Q: What is the target, and where is its site?

A: It is a GCN5-related N-acetyltransferase from Methylocella silvestris. The site spans several strands, with neighboring helices and loops, and mixes hydrophobic and charged side chains.

Q: The binder is a nanobody, and these are the starting sequences.

Target: MLRDIERSEIFVADLDDVVIGMAAIELFDEPAYQGAEPRQRACVMAIAVAEAHRRQGVATRLMQHVMDWLKTSEVVSIGLYVRAGNDGARGFYEKMGFEVEALAMQRLL

Nanobody: EVQLVESGGGLVQPGGSLRLSCAASGSISGINFMAWYRQAPGKGRELVAGILSSGRTVYADSVKGRFTISRDNAKNTLYLQMNSLRPEDTAVYYCAFYGPGFDGPFDDVYWGQGTLVTVSS

In silico complex, binder last:
Amino acid sequence: MLRDIERSEIFVADLDDVVIGMAAIELFDEPAYQGAEPRQRACVMAIAVAEAHRRQGVATRLMQHVMDWLKTSEVVSIGLYVRAGNDGARGFYEKMGFEVEALAMQRLL
Amino acid sequence: EVQLVESGGGLVQPGGSLRLSCAASGSISGINFMAWYRQAPGKGRELVAGILSSGRTVYADSVKGRFTISRDNAKNTLYLQMNSLRPEDTAVYYCAFYGPGFDGPFDDVYWGQGTLVTVSS
């Protein structure tokens, strides 16, 4: 049995009282502009599913719950970071409606 | 490679206190969530407490008001202060650090080897 626990910025999925997945979301406030309401953005800070329970829809259900939670707020976007070269993660999140916003580049010295 | 080392476990009487520490070897960039888990004999591993990089915390109902999770950003160290310990808190305690994964959509989870806490008369 999968159970979602709604806690402020941390979501947990458990099966028979064993945690099998989690998502940690943080909201960031943007300053109000003249005449504008404050805006919030969300970021997925952590998401993990126990290996034995992967590909069983746990992450999708966690993210659906997160999205439902965000609809009750003034959040304008949700973002996340994917390591360069992690094509599997990029594909997974693109299917969920995420688009690449920016790329971070580095040069080792 | 990142390695986590727990310390601070031991034998304590009911009502006593222990402070667990979890230190990361080397620098860990990209870690946004840290947590303590525990596993009692014959049971699954359960979340005890977690802390986000923002400082926000979560606790299992069974430990709220008794346990406090904290972190020292300068030392990359995670702590668990355990007060008013009970026999049912007896377990191996593990720390976990979550960072972006190299393969697939999920974070890599770094685990310590665990530290035993025994609460007994």

How should I read the results?

A: Every structure and every effect on binding is computed, not measured. Numbering runs sequentially along each chain, without an antibody scheme. Edits are always in the nanobody, and each design is built on and compared with the working design, the best so far.

Q: What does L to F at position 52 do? This CDR2 leucine rests against target M45.

A: Predicted affinity increases, and this becomes the working design. F52 keeps target M45 and adds A24, I25 and E26, probably because its broad ring covers more of the strand surface.

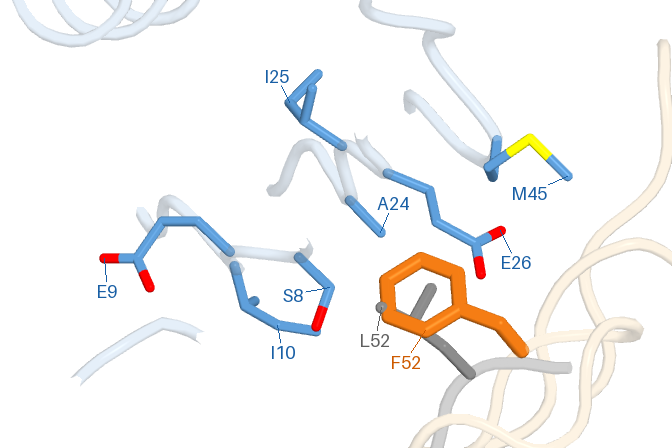
L to F at position 52 near target A24, I25, E26 and M45, with the old side chain gray, the new one orange and target residues blue. Throughout, dashed lines are the polar contacts of just the one model drawn; the discussion ignores those that don't recur across predictions.

Q: Next come F to Y at position 33 and G to R at position 104. In CDR1, F33 touches target I10, M22, A24 and A46; in CDR3, the G104 backbone hydrogen-bonds to target N86.

A: Predicted affinity decreases sharply, and no reliable placement emerges. A hydroxyl may suit that hydrophobic patch poorly, or arginine may strain the loop; the two cannot be separated here.

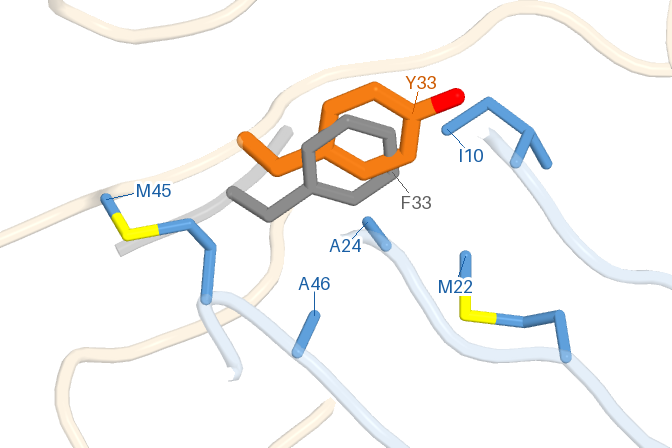
F to Y at position 33, with target I10, M22, A24 and A46.

Q: How about S to N at position 54, where the CDR2 serine hydrogen-bonds to target E26?

A: This is expected to be a weaker binder. N54 still bonds to target E26, so the contacts do not explain the drop.

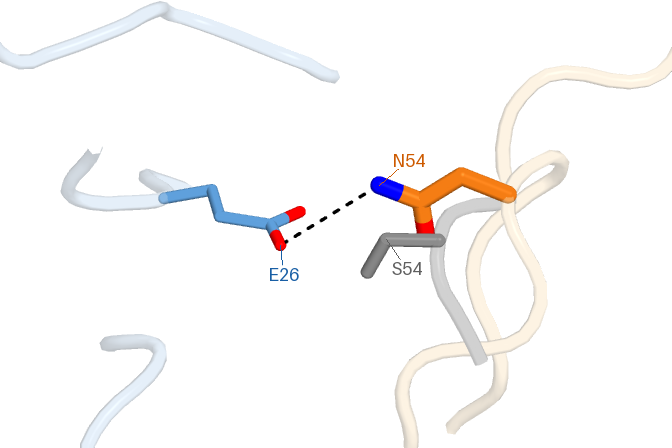
S to N at position 54, beside target E26.

Q: Suppose F to Y at position 33 comes with P to S at position 105. F33 sits on its hydrophobic patch, while CDR3's P105 touches target F92 and bonds through its backbone to Y93.

A: The expected result is a much weaker binder, with no dependable pose. Both large drops share Y33, casting suspicion on its hydroxyl, though losing proline's rigidity could also matter.

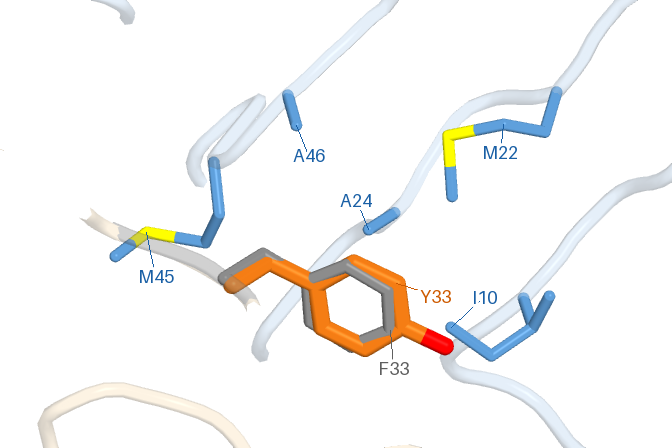
The edit F to Y at position 33, amid target I10, M22, A24 and A46.

Q: What about F to I at position 33 with F to Y at position 106? F33 covers target I10, M22, A24 and A46, and CDR3's F106 meets target V49, R54 and A59.

A: Predicted affinity increases greatly, giving a new working design. The pose shifts: I33 touches target M22 and A24, while Y106 lies against target R54 and R55, with a backbone hydrogen bond to R54. Nanobody N32 gains a bond to the target M45 backbone, and framework Y37 and R45 reach target V19 and D17, respectively. CDR3 gives up backbone bonds to target R83 and N86. The smaller isoleucine may let the nanobody settle differently, but neither edit is tested alone.

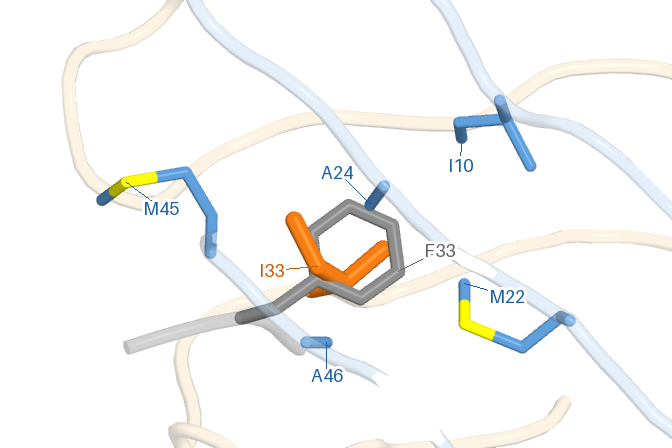
F to I at position 33, near target I10, M22 and A24.

Q: Now take F to E at position 102 and D to N at position 107, both in CDR3. F102 contacts target Y81 and R83; D107 only grazes target I47, A48 and R54.

A: The pair is expected to make a stronger binder and is carried forward. E102 has no lasting contact, while N107 lies against target A46 and I47 and hydrogen-bonds to the I47 backbone. Nanobody D103 trades its salt bridge with target R83 for bridges with R54 and R55. Releasing the phenylalanine may let the loop rearrange.

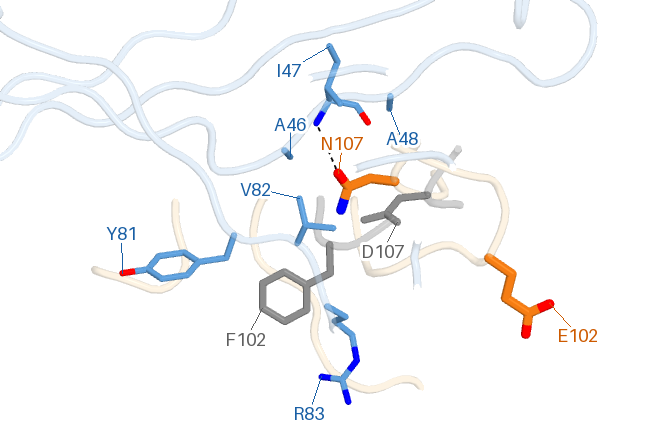
F to E at position 102 and D to N at position 107, with target A46, I47, Y81 and R83.

Q: And P to I at position 105 with Y to F at position 106? P105 touches target A89, F92 and Y93. Y106 now touches target V49 and R54 and bonds to the R55 backbone.

A: Predicted affinity is about the same, so the working design stays. I105 keeps proline's partners, and F106 adds target I47, A59 and F92. That hydrophobic contact may offset losing the tyrosine's bond and nanobody D103's bridge to target R55.

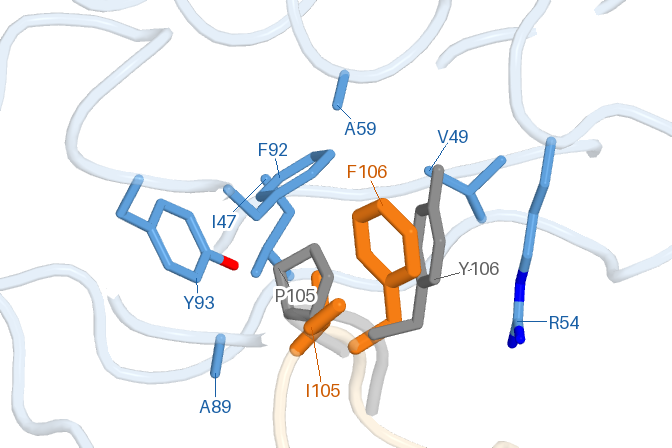
P to I at position 105 and Y to F at position 106, among target V49, R54, F92 and Y93.

Q: What follows from N to H at position 32 and Y to F at position 59? N32 bonds to the target M45 backbone; CDR2's Y59 has no consistent partner.

A: Predicted affinity hardly moves, and neither edit is kept. H32 only brushes target M45 and F59 stays free, suggesting the asparagine's bond is dispensable.

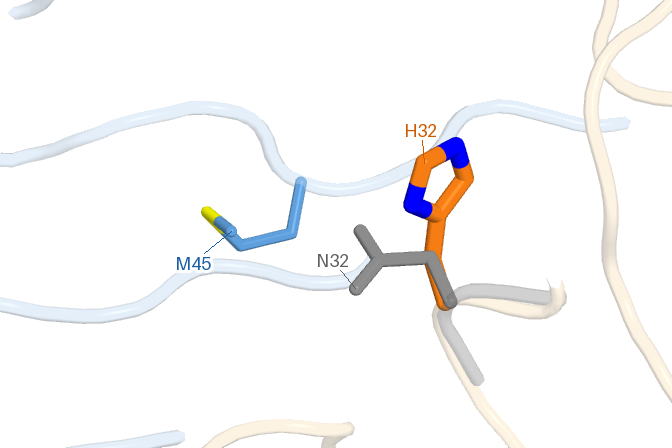
N to H at position 32, next to target M45.

Q: Consider F to H at position 52 with P to F at position 105. F52 now spans target S8, I10, A24, I25, E26 and M45, and P105 meets target A89, F92 and Y93.

A: There is a large decrease in predicted affinity, and the placement becomes uncertain. Histidine may be too polar for its patch, or phenylalanine too bulky against the helix, or both.

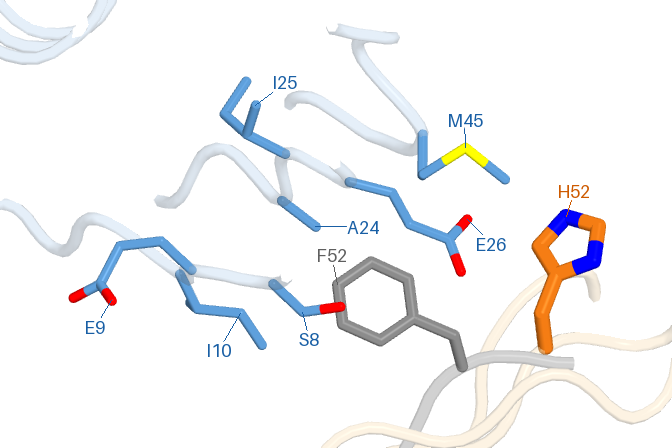
F to H at position 52, facing target I10, A24, E26 and M45.

Q: What happens with Y to R at position 106, replacing the ring against target V49 and R54?

A: Predicted affinity decreases. R106 puts positive charge close to target R54, and nanobody D103 loses both salt bridges. Repulsion and lost hydrophobic contact are plausible causes.

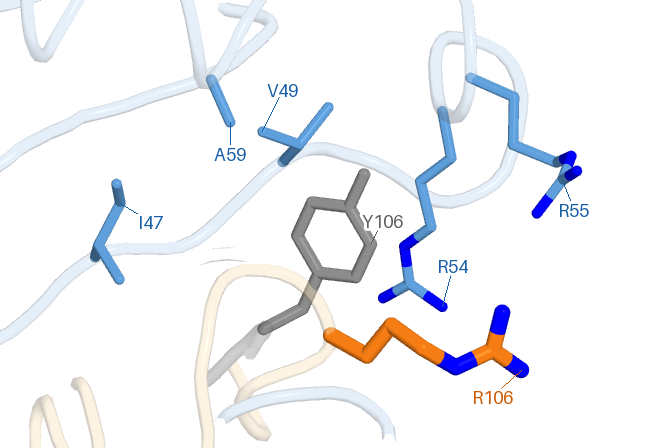
Y to R at position 106, near target V49, R54 and R55.

Q: And R to I at position 56? This CDR2 arginine forms a salt bridge with target E26, touches F28 and bonds to the L27 backbone.

A: Expected binding is essentially unchanged, and the arginine stays. I56 merely touches target E26. The salt bridge may contribute little because water competes for both charges.

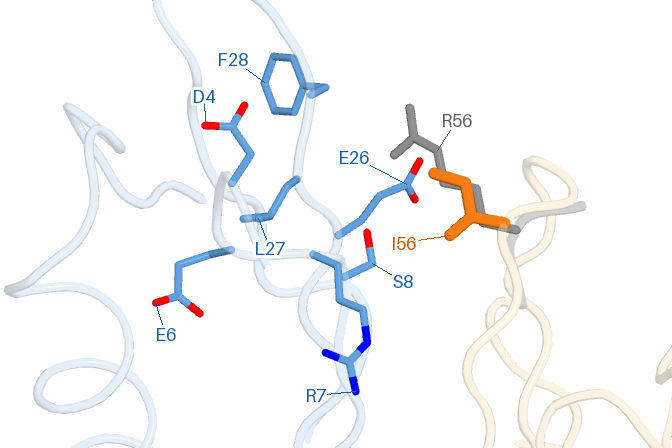
R to I at position 56, with target E26, L27 and F28.

Q: Take T to R at position 57 with Y to K at position 106. The T57 backbone in CDR2 bonds to target S8, and Y106 contacts target V49, R54 and R55.

A: A weaker binder is expected. R57 finds no stable partner, K106 touches only target R54, and nanobody D103 loses its bridge to that arginine. Positive charge again seems unwelcome here, though either edit could contribute.

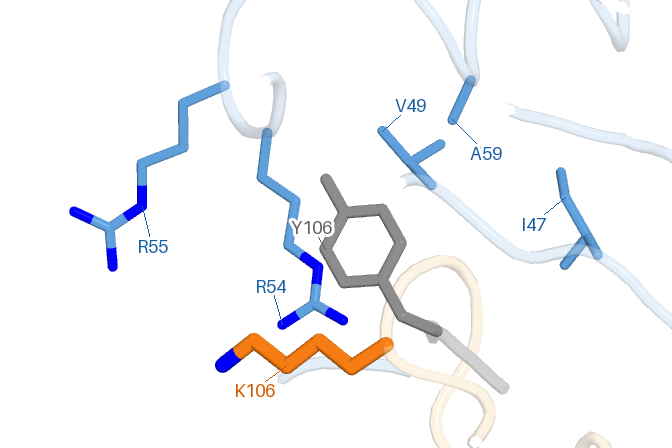
Y to K at position 106, beside target V49, R54 and R55.

Q: What of F to T at position 52, where the ring stretches across the target's strands?

A: Predicted affinity decreases steeply. T52 contacts only target E26, and a hydrogen bond there apparently cannot replace broad hydrophobic coverage.

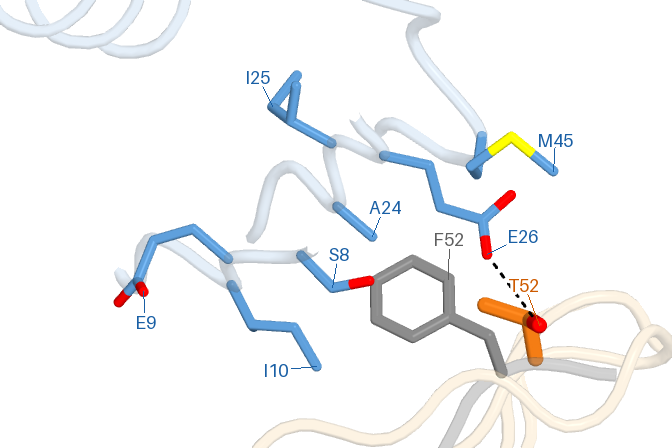
F to T at position 52, with target I10, A24, E26 and M45.

Q: How does N to D at position 107 fare? The asparagine touches target A46 and bonds to the I47 backbone.

A: Predicted affinity holds steady, so N107 remains. D107 makes the same contacts. Since this reverses half of the earlier pair, that gain probably comes from F to E at position 102.

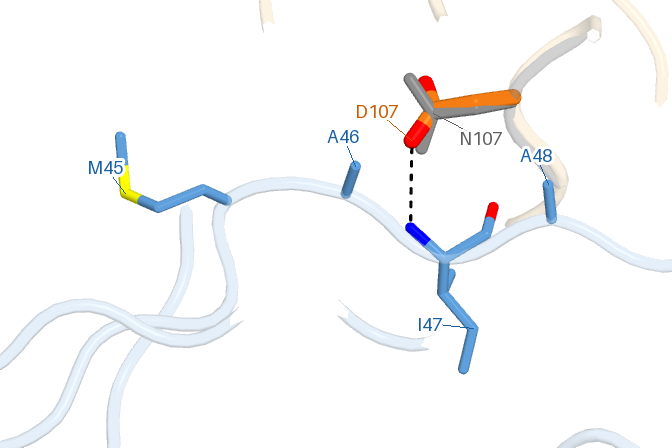
N to D at position 107, along target A46, I47 and A48.

Q: Next are G to R at position 55 and Y to T at position 106. CDR2's G55 has no regular contact, while Y106 sits by target V49, R54 and R55.

A: This design is expected to be a weaker binder. The new arginine stays unengaged, T106 touches target I47, A48 and V49, and nanobody D103's bridges disappear. Threonine may be too small to replace the ring, although losing glycine could also cost something.

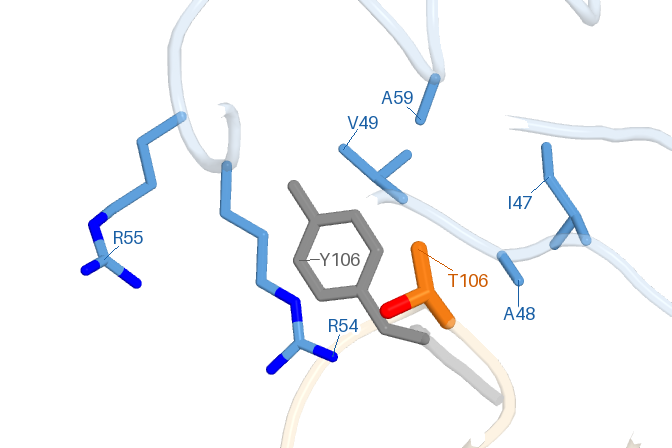
Y to T at position 106, near target I47, A48, V49 and R54.

Q: What about Y to V at position 59, where the tyrosine has no settled contact?

A: No real change in affinity is predicted, and the edit is dropped. V59 likewise stays clear of the target, which likely explains the indifference.

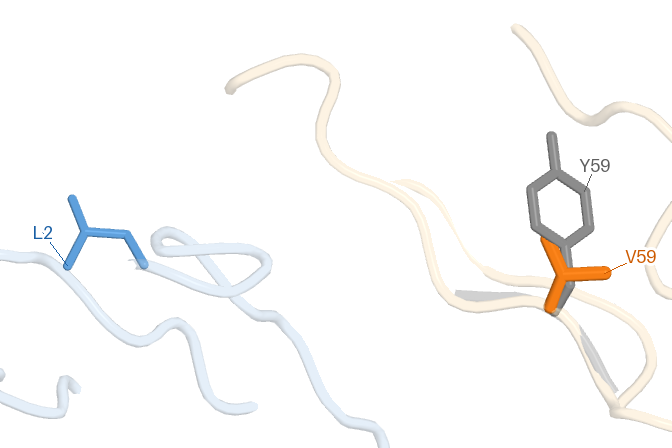
Y to V at position 59, shown with target L2.

Q: Suppose Y to F at position 106 joins N to D at position 107. The old residues bond to the backbones of target R55 and I47, respectively.

A: Predicted affinity stays level, leaving the working design in place. D107 keeps its bonds, and F106 touches target I47, V49, R54, A59 and F92, perhaps compensating for nanobody D103's lost bridges. The ring seems to matter more than the hydroxyl, hinting that I33 drives the earlier large gain.

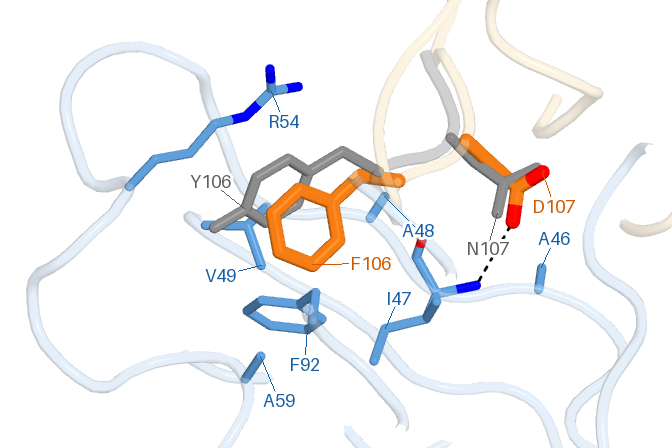
Y to F at position 106 and N to D at position 107, with target I47, V49, R54 and F92.

Q: And F to L at position 52 with Y to F at position 106? F52 covers the strand patch, and Y106 meets target V49, R54 and R55.

A: Predicted affinity decreases. L52 keeps target S8, E26 and M45 but loses I10, A24 and I25. F106 makes the same contacts as in the designs that tolerate it, so leucine is the likelier cause.

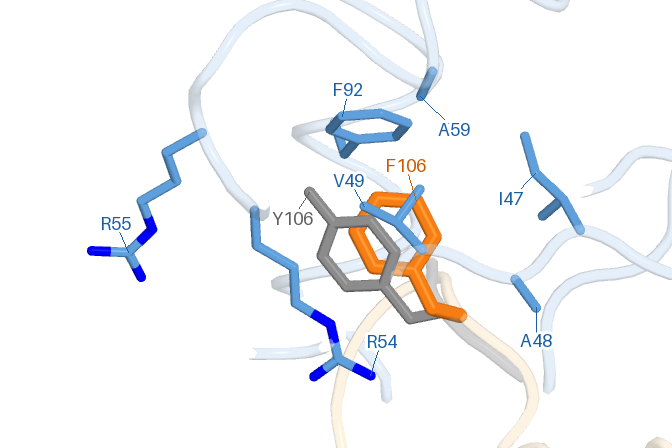
Y to F at position 106, among target I47, V49, R54, A59 and F92.

Q: What comes of V to Q at position 58 with N to L at position 107? CDR2's V58 touches target S8, E9 and I10; N107 bonds to the target I47 backbone.

A: Together they are expected to give a weaker binder. Q58 gains a bond to the target I10 backbone but leaves S8. L107 keeps the backbone pairing with target I47 but cannot hydrogen-bond through its side chain, and nanobody Y106 loses its bond to target R55. Either edit could be responsible.

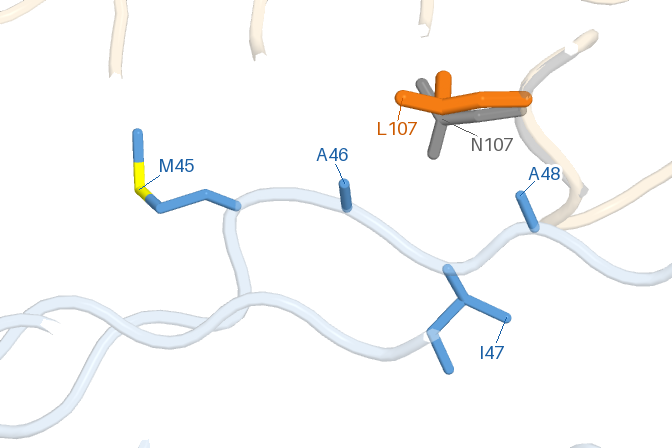
N to L at position 107, beside target A46 and I47.

Q: Which design is best overall?

A: The one carrying F to I at position 33, L to F at position 52, F to E at position 102, F to Y at position 106 and D to N at position 107. It is expected to be a much stronger binder than the start, and its interface is confidently predicted.

Final nanobody: EVQLVESGGGLVQPGGSLRLSCAASGSISGINIMAWYRQAPGKGRELVAGIFSSGRTVYADSVKGRFTISRDNAKNTLYLQMNSLRPEDTAVYYCAFYGPGEDGPYNDVYWGQGTLVTVSS

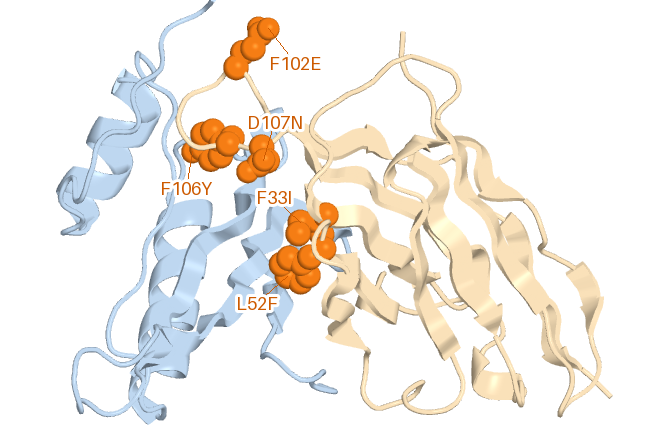
The whole final complex, with the target pale blue, the nanobody pale orange and side chains that differ from the start as orange spheres.

Q: What does this target want from a binder?

A: The predictions favor hydrophobic coverage of its strands, most clearly by phenylalanine at nanobody position 52, over target I10, A24 and M45. They favor isoleucine at 33, serine over asparagine at 54, and probably glutamate over phenylalanine at 102.

In CDR3, they favor proline or isoleucine at 105 against target F92 and Y93, an aromatic ring at 106 near target V49 and R54, and asparagine or aspartate at 107 along the target I47 backbone. Nanobody D103 complements target R54 and R55, though its bridges appear replaceable. Positions 32, 56 and 59 tolerate the edits tried.

The predictions argue against smaller or polar residues at 52 and positive charge at 106. With less certainty, because these appear only in paired edits, they also disfavor tyrosine at 33 and a small side chain at 106.